The target is a Streptomyces phosphoenolpyruvate--glycerone phosphotransferase, possibly a single domain of it. The site is mostly helical, with a nonpolar center and charged edges, and the binder is a 74-residue minibinder that meets it with two helices. All structures and binding effects here are model predictions, not experimental findings.

Target sequence: MTPLVGIVLVSHSAEIALGVKSLVEQLGCGRVVVATAGGTDDGRMGTSYSGVLDALRTADAGAGVLVLPDLGSSVLTARLVLEDHPGTHAVMADAPFVEGAVAATVTAASGADLSTVVKEAEEARHISKF

Starting binder: PSPAARARIAELQQQKLDLLDYIGPFLPERNRAQAEAGGKTPEDRAAAVAARRTFWSFINILIRKTDEINRLRQ

The target's V102, A103, V106 and T107 form the center. Its Q26 to R31 stretch lies on one side, and T116, K119, E120, E123, H126 and I127 on the other. Replacements always refer to the binder, and each round is compared with the baseline, the best design so far.

Round 1. L17E/F26W/T66S is predicted to make the binder bind better. In helix 1, E17 keeps the leucine's contact with target C29 and adds a salt bridge and a backbone hydrogen bond to target R31. Binder W26 has no lasting target contact, and S66 rests against target Q26 as the threonine did. Pairing an acid with the arginine is a plausible source of the gain, though the replacements are not separated. All three enter the baseline.

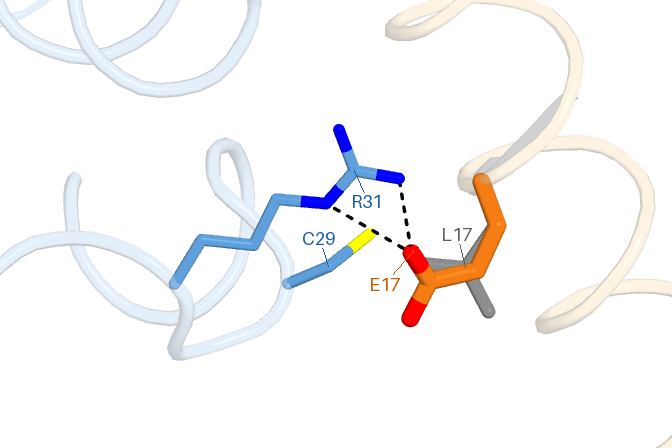
L17E beside target C29 and R31, with the old side chain gray, the new one orange and target residues blue. These views use one predicted model apiece and draw its polar contacts as dashes; the description keeps to bonds found in a majority of the models.

Round 2. Once L20F/I23Y/I63F is made, the binder is expected to grip far more loosely than the baseline. Binder F20 reaches target V106 but gives up G28 and a backbone hydrogen bond to S110, and Y23 loses S110 too. In helix 2, F63 spreads from target L27 onto target L23 and V102. The aromatic rings may be too bulky for this surface, but none can be blamed alone. The baseline stays.

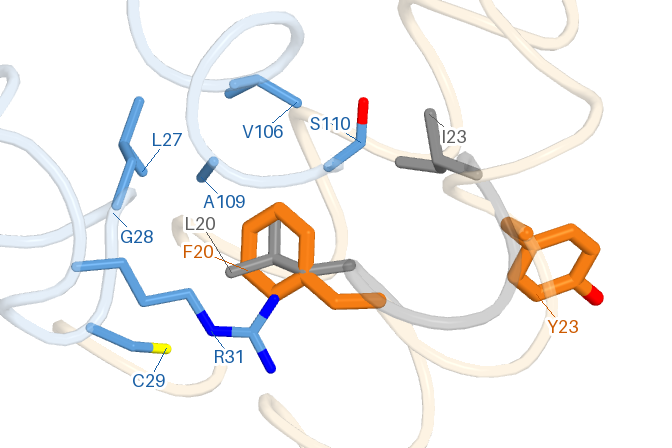
L20F/I23Y with target L27, G28, C29, R31, V106, A109 and S110.

Round 3. For I23L, the predicted binding verdict is favorable. The isoleucine sits against target S110, whereas the leucine only grazes V106 and S110. Binder N31 gains a hydrogen bond to target T116, while L20 loses its own to S110. These contacts do not clearly explain the improvement. I23L is carried forward.

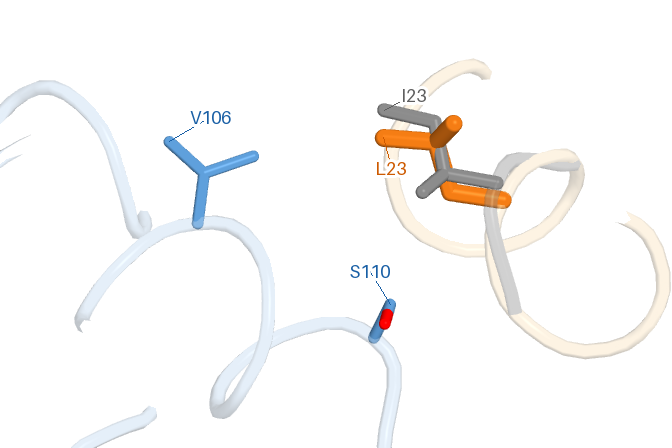
I23L beside target V106 and S110.

Round 4. Here R30K is examined, and modelled binding is essentially unaffected. In helix 1, lysine keeps the arginine's salt bridge to target E120 and its proximity to the like-charged K119. Binder N31 shifts its hydrogen bond from target T116 to E120. Either positive side chain appears to serve, and the baseline keeps R30.

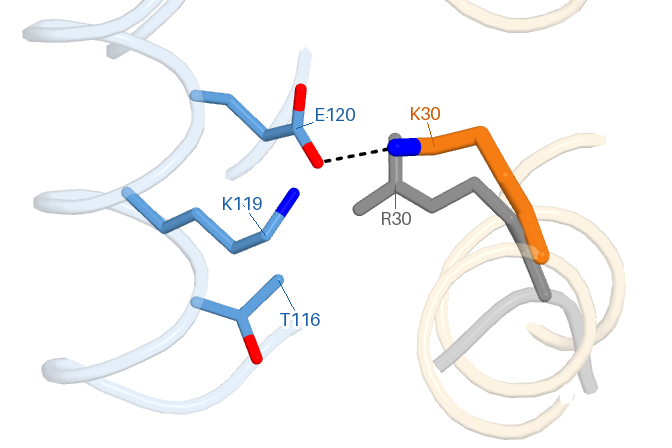
R30K with target T116, K119 and E120.

Round 5. L23I/R30K makes no appreciable difference to predicted binding. Binder I23 settles back onto target S110, and K30 pairs with E120. Binder R52 loses its salt bridge to target E123, which suggests that this pairing can be spared or offset. Neither replacement is kept.

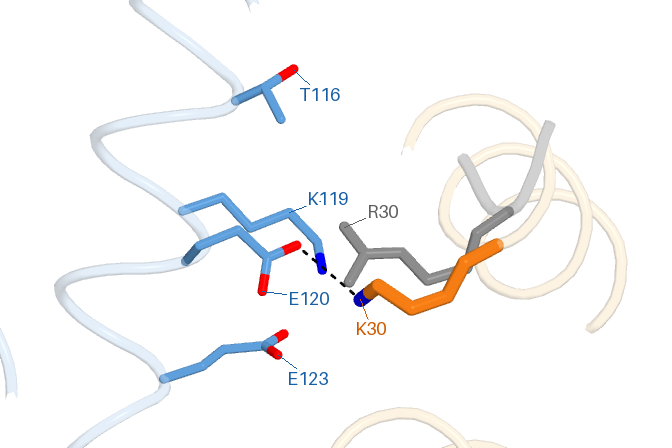
R30K with target T116, K119, E120 and E123.

Round 6. With L23I/R30K/K40N, the binder is expected to hold about as tightly as the baseline. Binder I23 and K30 repeat their contacts from round 5. Position 40 lies in a loop and makes no sustained target contact as lysine or asparagine, consistent with its charge mattering little. The baseline is unchanged.

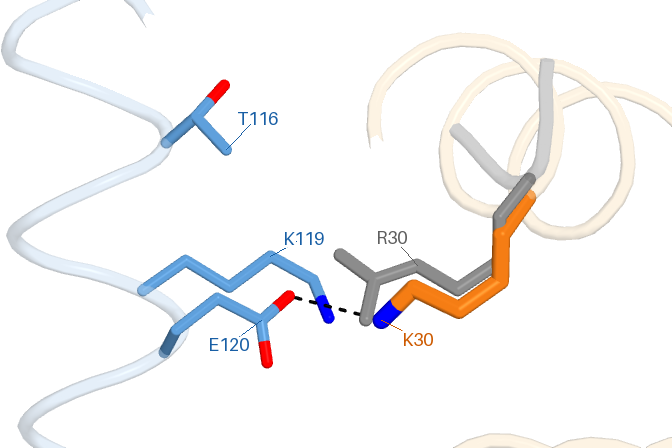
The R30K replacement of round 6, with target T116, K119 and E120.

Round 7. Looking at N70D, the computed verdict is neutral. N70, in helix 2, hydrogen bonds to target Q26. Aspartate, which lacks the amide donor, only brushes that residue, and binder S66 loses contact with it too. These peripheral contacts seem to contribute little. N70 stays.

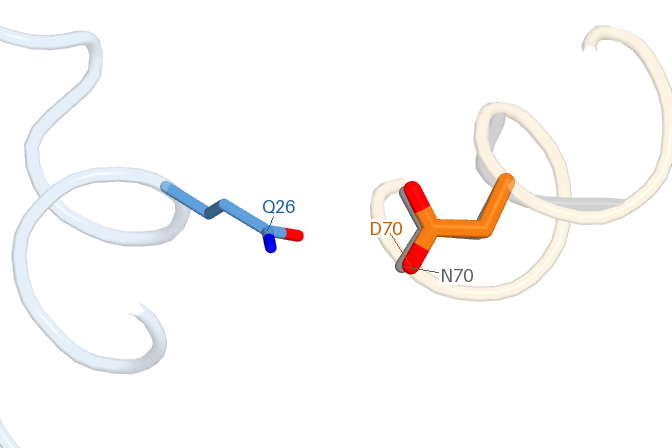
N70D beside target Q26.

Round 8. L27K is examined next, and predicted binding is greatly diminished. The binder's leucine, in helix 1, lies against target T107. The lysine lies against A112 in a target loop instead, and binder N31 and F55 lose contact with target T116 and E120, respectively. A charged group probably cannot fill the leucine's nonpolar seat, and its move may unsettle the neighbors. Binder L27 is retained.

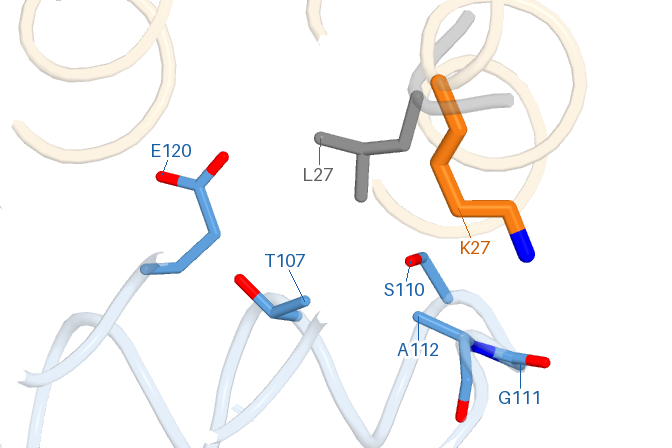
L27K with target T107, S110, G111, A112 and E120.

Round 9. Q13V leaves the design binding no differently in the model. The glutamine in helix 1 only skims target C29, and the shorter valine makes no persistent contact, so there is apparently little to lose. Q13 remains.

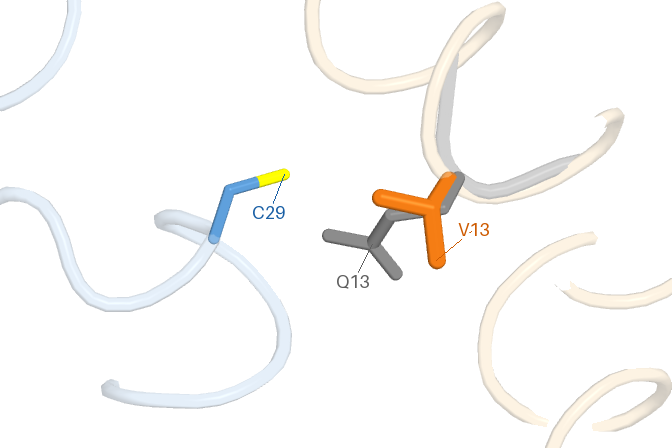
Q13V near target C29.

Round 10. Once L23Q/G24N/R52K is made, the predicted grip is far looser than the baseline's. The polar Q23 and N24 lose the light contacts their predecessors make around target S110. In helix 2, K52 keeps the salt bridge to target E123 but not the arginine's packing against H126 and I127. Binder L27 also leaves target T107, and R30 parts from E120. Both helices are disturbed, so the cause is unresolved, and the set is dropped.

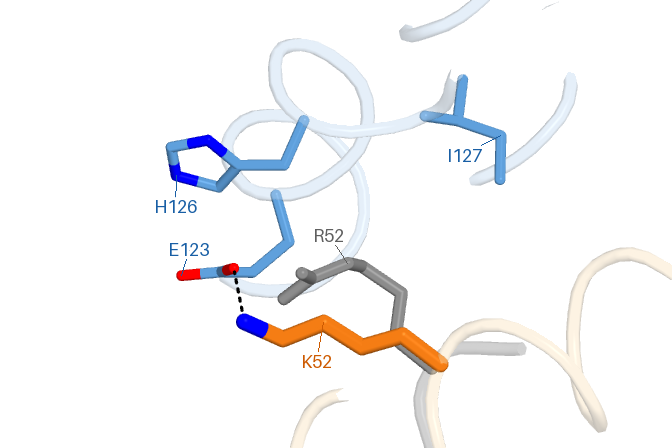
R52K with target E123, H126 and I127.

Round 11. For K16M/L20E/N31Y, the modelled verdict is strongly unfavorable. Binder M16 touches target L27 and C29 but cannot make the lysine's hydrogen bond to the Q26 backbone. Binder E20 gives up the leucine's packing on target C29 and A109 and forms a salt bridge with R31, while E17 loses its bonds to that arginine. Binder Y31 covers target T116, K119 and E120. One possible reading is that the new acid sacrifices nonpolar packing merely to displace an existing charge pair. The baseline stands.

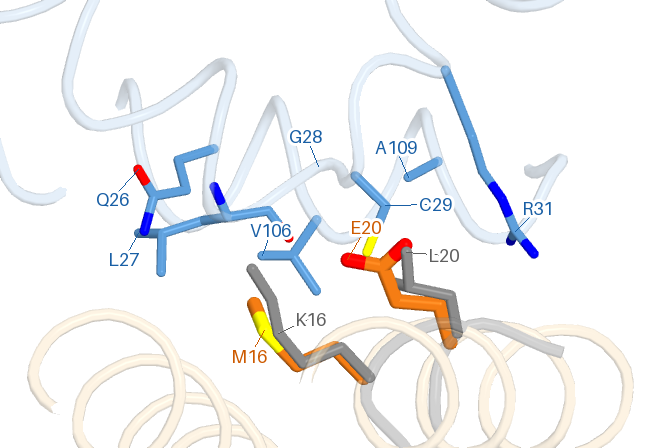
L20E/K16M with target Q26, L27, G28, C29, R31, V106 and A109.

Round 12. Here N31T/Q34W/L62I is examined, and computed binding is sharply reduced. Binder T31 hydrogen bonds to target E120 in place of T116, and W34 loses the glutamine's hydrogen bond to K119. In helix 2, I62 touches target L27 instead of V106. Binder L27 also comes off T107. Since round 4 tolerates a similar switch at position 31, the other lost contacts are likelier causes, though none is isolated. Nothing is carried forward.

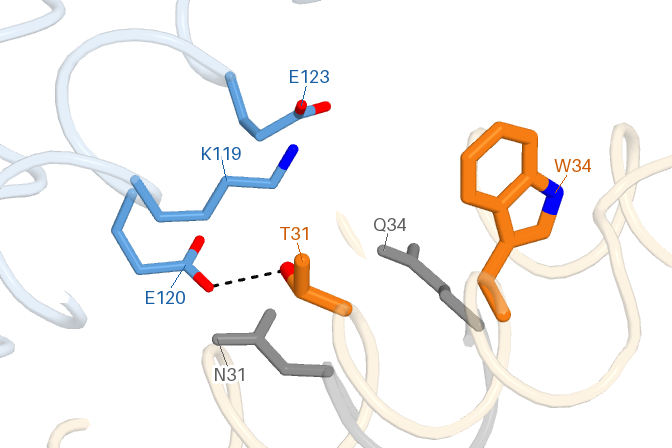
N31T/Q34W with target K119, E120 and E123, the old binder laid onto the new pose.

Round 13. R52A is predicted to make the binder bind worse. The arginine lies along target E123, H126 and I127 and forms a salt bridge with E123, while alanine just reaches I127. Given that round 5 tolerates losing the salt bridge, the long side chain's packing probably matters alongside its charge. R52 is kept.

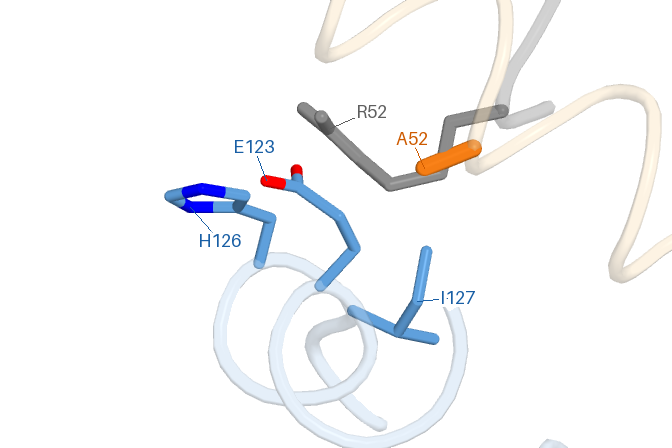
R52A with target E123, H126 and I127.

Round 14. With L23I/P28K, the binder is expected to grip more tightly than the baseline. Binder I23 rests on target S110 again, and neither proline nor lysine at binder position 28 holds a target contact. L23I brings no gain in rounds 5 and 6, which points tentatively to P28K. Removing a proline could steady helix 1, but P28K is not tried alone and the contacts do not account for the result. Both replacements join the baseline.

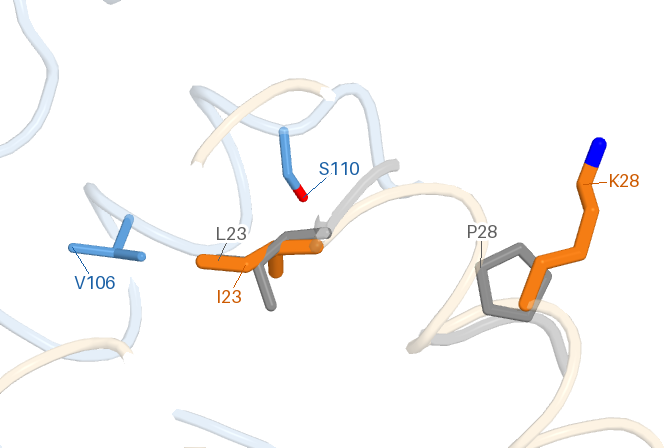
L23I/P28K with target V106 and S110.

Round 15. Looking at S66N, the predicted verdict is neutral. Where the serine in helix 2 simply touches target Q26, asparagine hydrogen bonds to it and reaches target L27, while binder W56 loses V102. As in round 7, hydrogen bonding to the Q26 side chain seems to count for little. S66 stays.

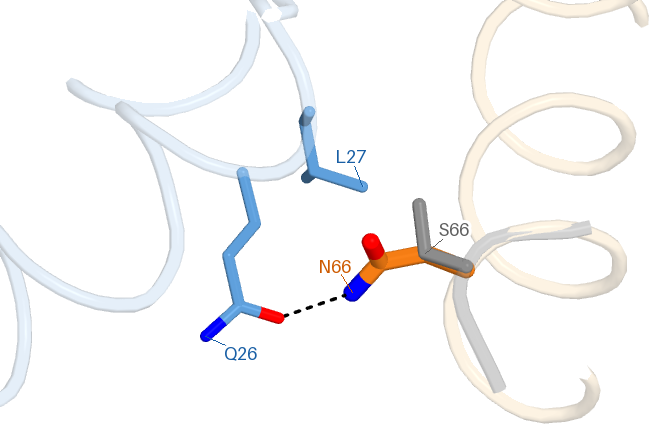
S66N beside target Q26 and L27.

Round 16. E17D/N60D is examined, and modelled binding is about the same. Binder D17 preserves the glutamate's contact with target C29 and its bonds to R31, so the shorter acid apparently reaches well enough. Position 60, in helix 2, has no regular target contact before or after. Neither replacement is adopted.

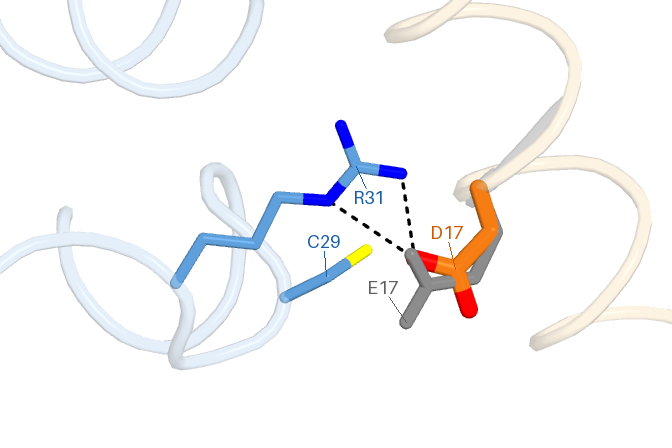
E17D beside target C29 and R31.

The best design is the baseline from round 14. It carries L17E/F26W/P28K/T66S relative to the start, with position 23 back at isoleucine. It is predicted to bind far better than the starting design, and its interface is modelled with confidence.

Final binder: PSPAARARIAELQQQKEDLLDYIGPWLKERNRAQAEAGGKTPEDRAAAVAARRTFWSFINILIRKSDEINRLRQ

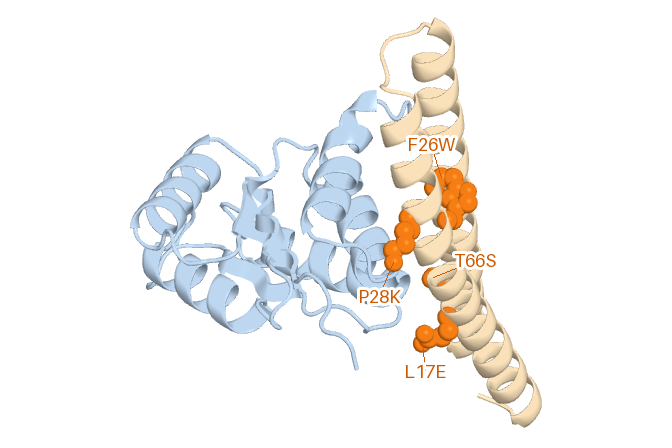
The final complex, with the target pale blue, the binder pale orange and side chains that differ from the start as orange spheres.

The predictions favor a nonpolar core with matched charges around it. Binder L27 against target T107 has the clearest support, along with the long, positive R52 across target E123, H126 and I127. Every baseline also keeps binder L20 by target C29 and A109, and F55, W56, I59 and L62 over the central patch around V102, A103 and V106, although none of these is replaced alone. At the edges, the favored designs offer target R31 acids at binder positions 17 (glutamate or aspartate) and 21, and offer target E120 arginine or lysine at position 30. They also retain binder K16 and Q34 as hydrogen-bond partners for the target's Q26 backbone and K119. Isoleucine or leucine suits position 23, while 13, 66 and 70 tolerate the changes tried.

The predictions argue against lysine at binder position 27 and against cutting position 52 down to alanine. With less certainty, because these come in combinations, they also disfavor aromatic or polar side chains at 20 and 23, and changes that pull positions 34 and 62 away from target K119 and V106.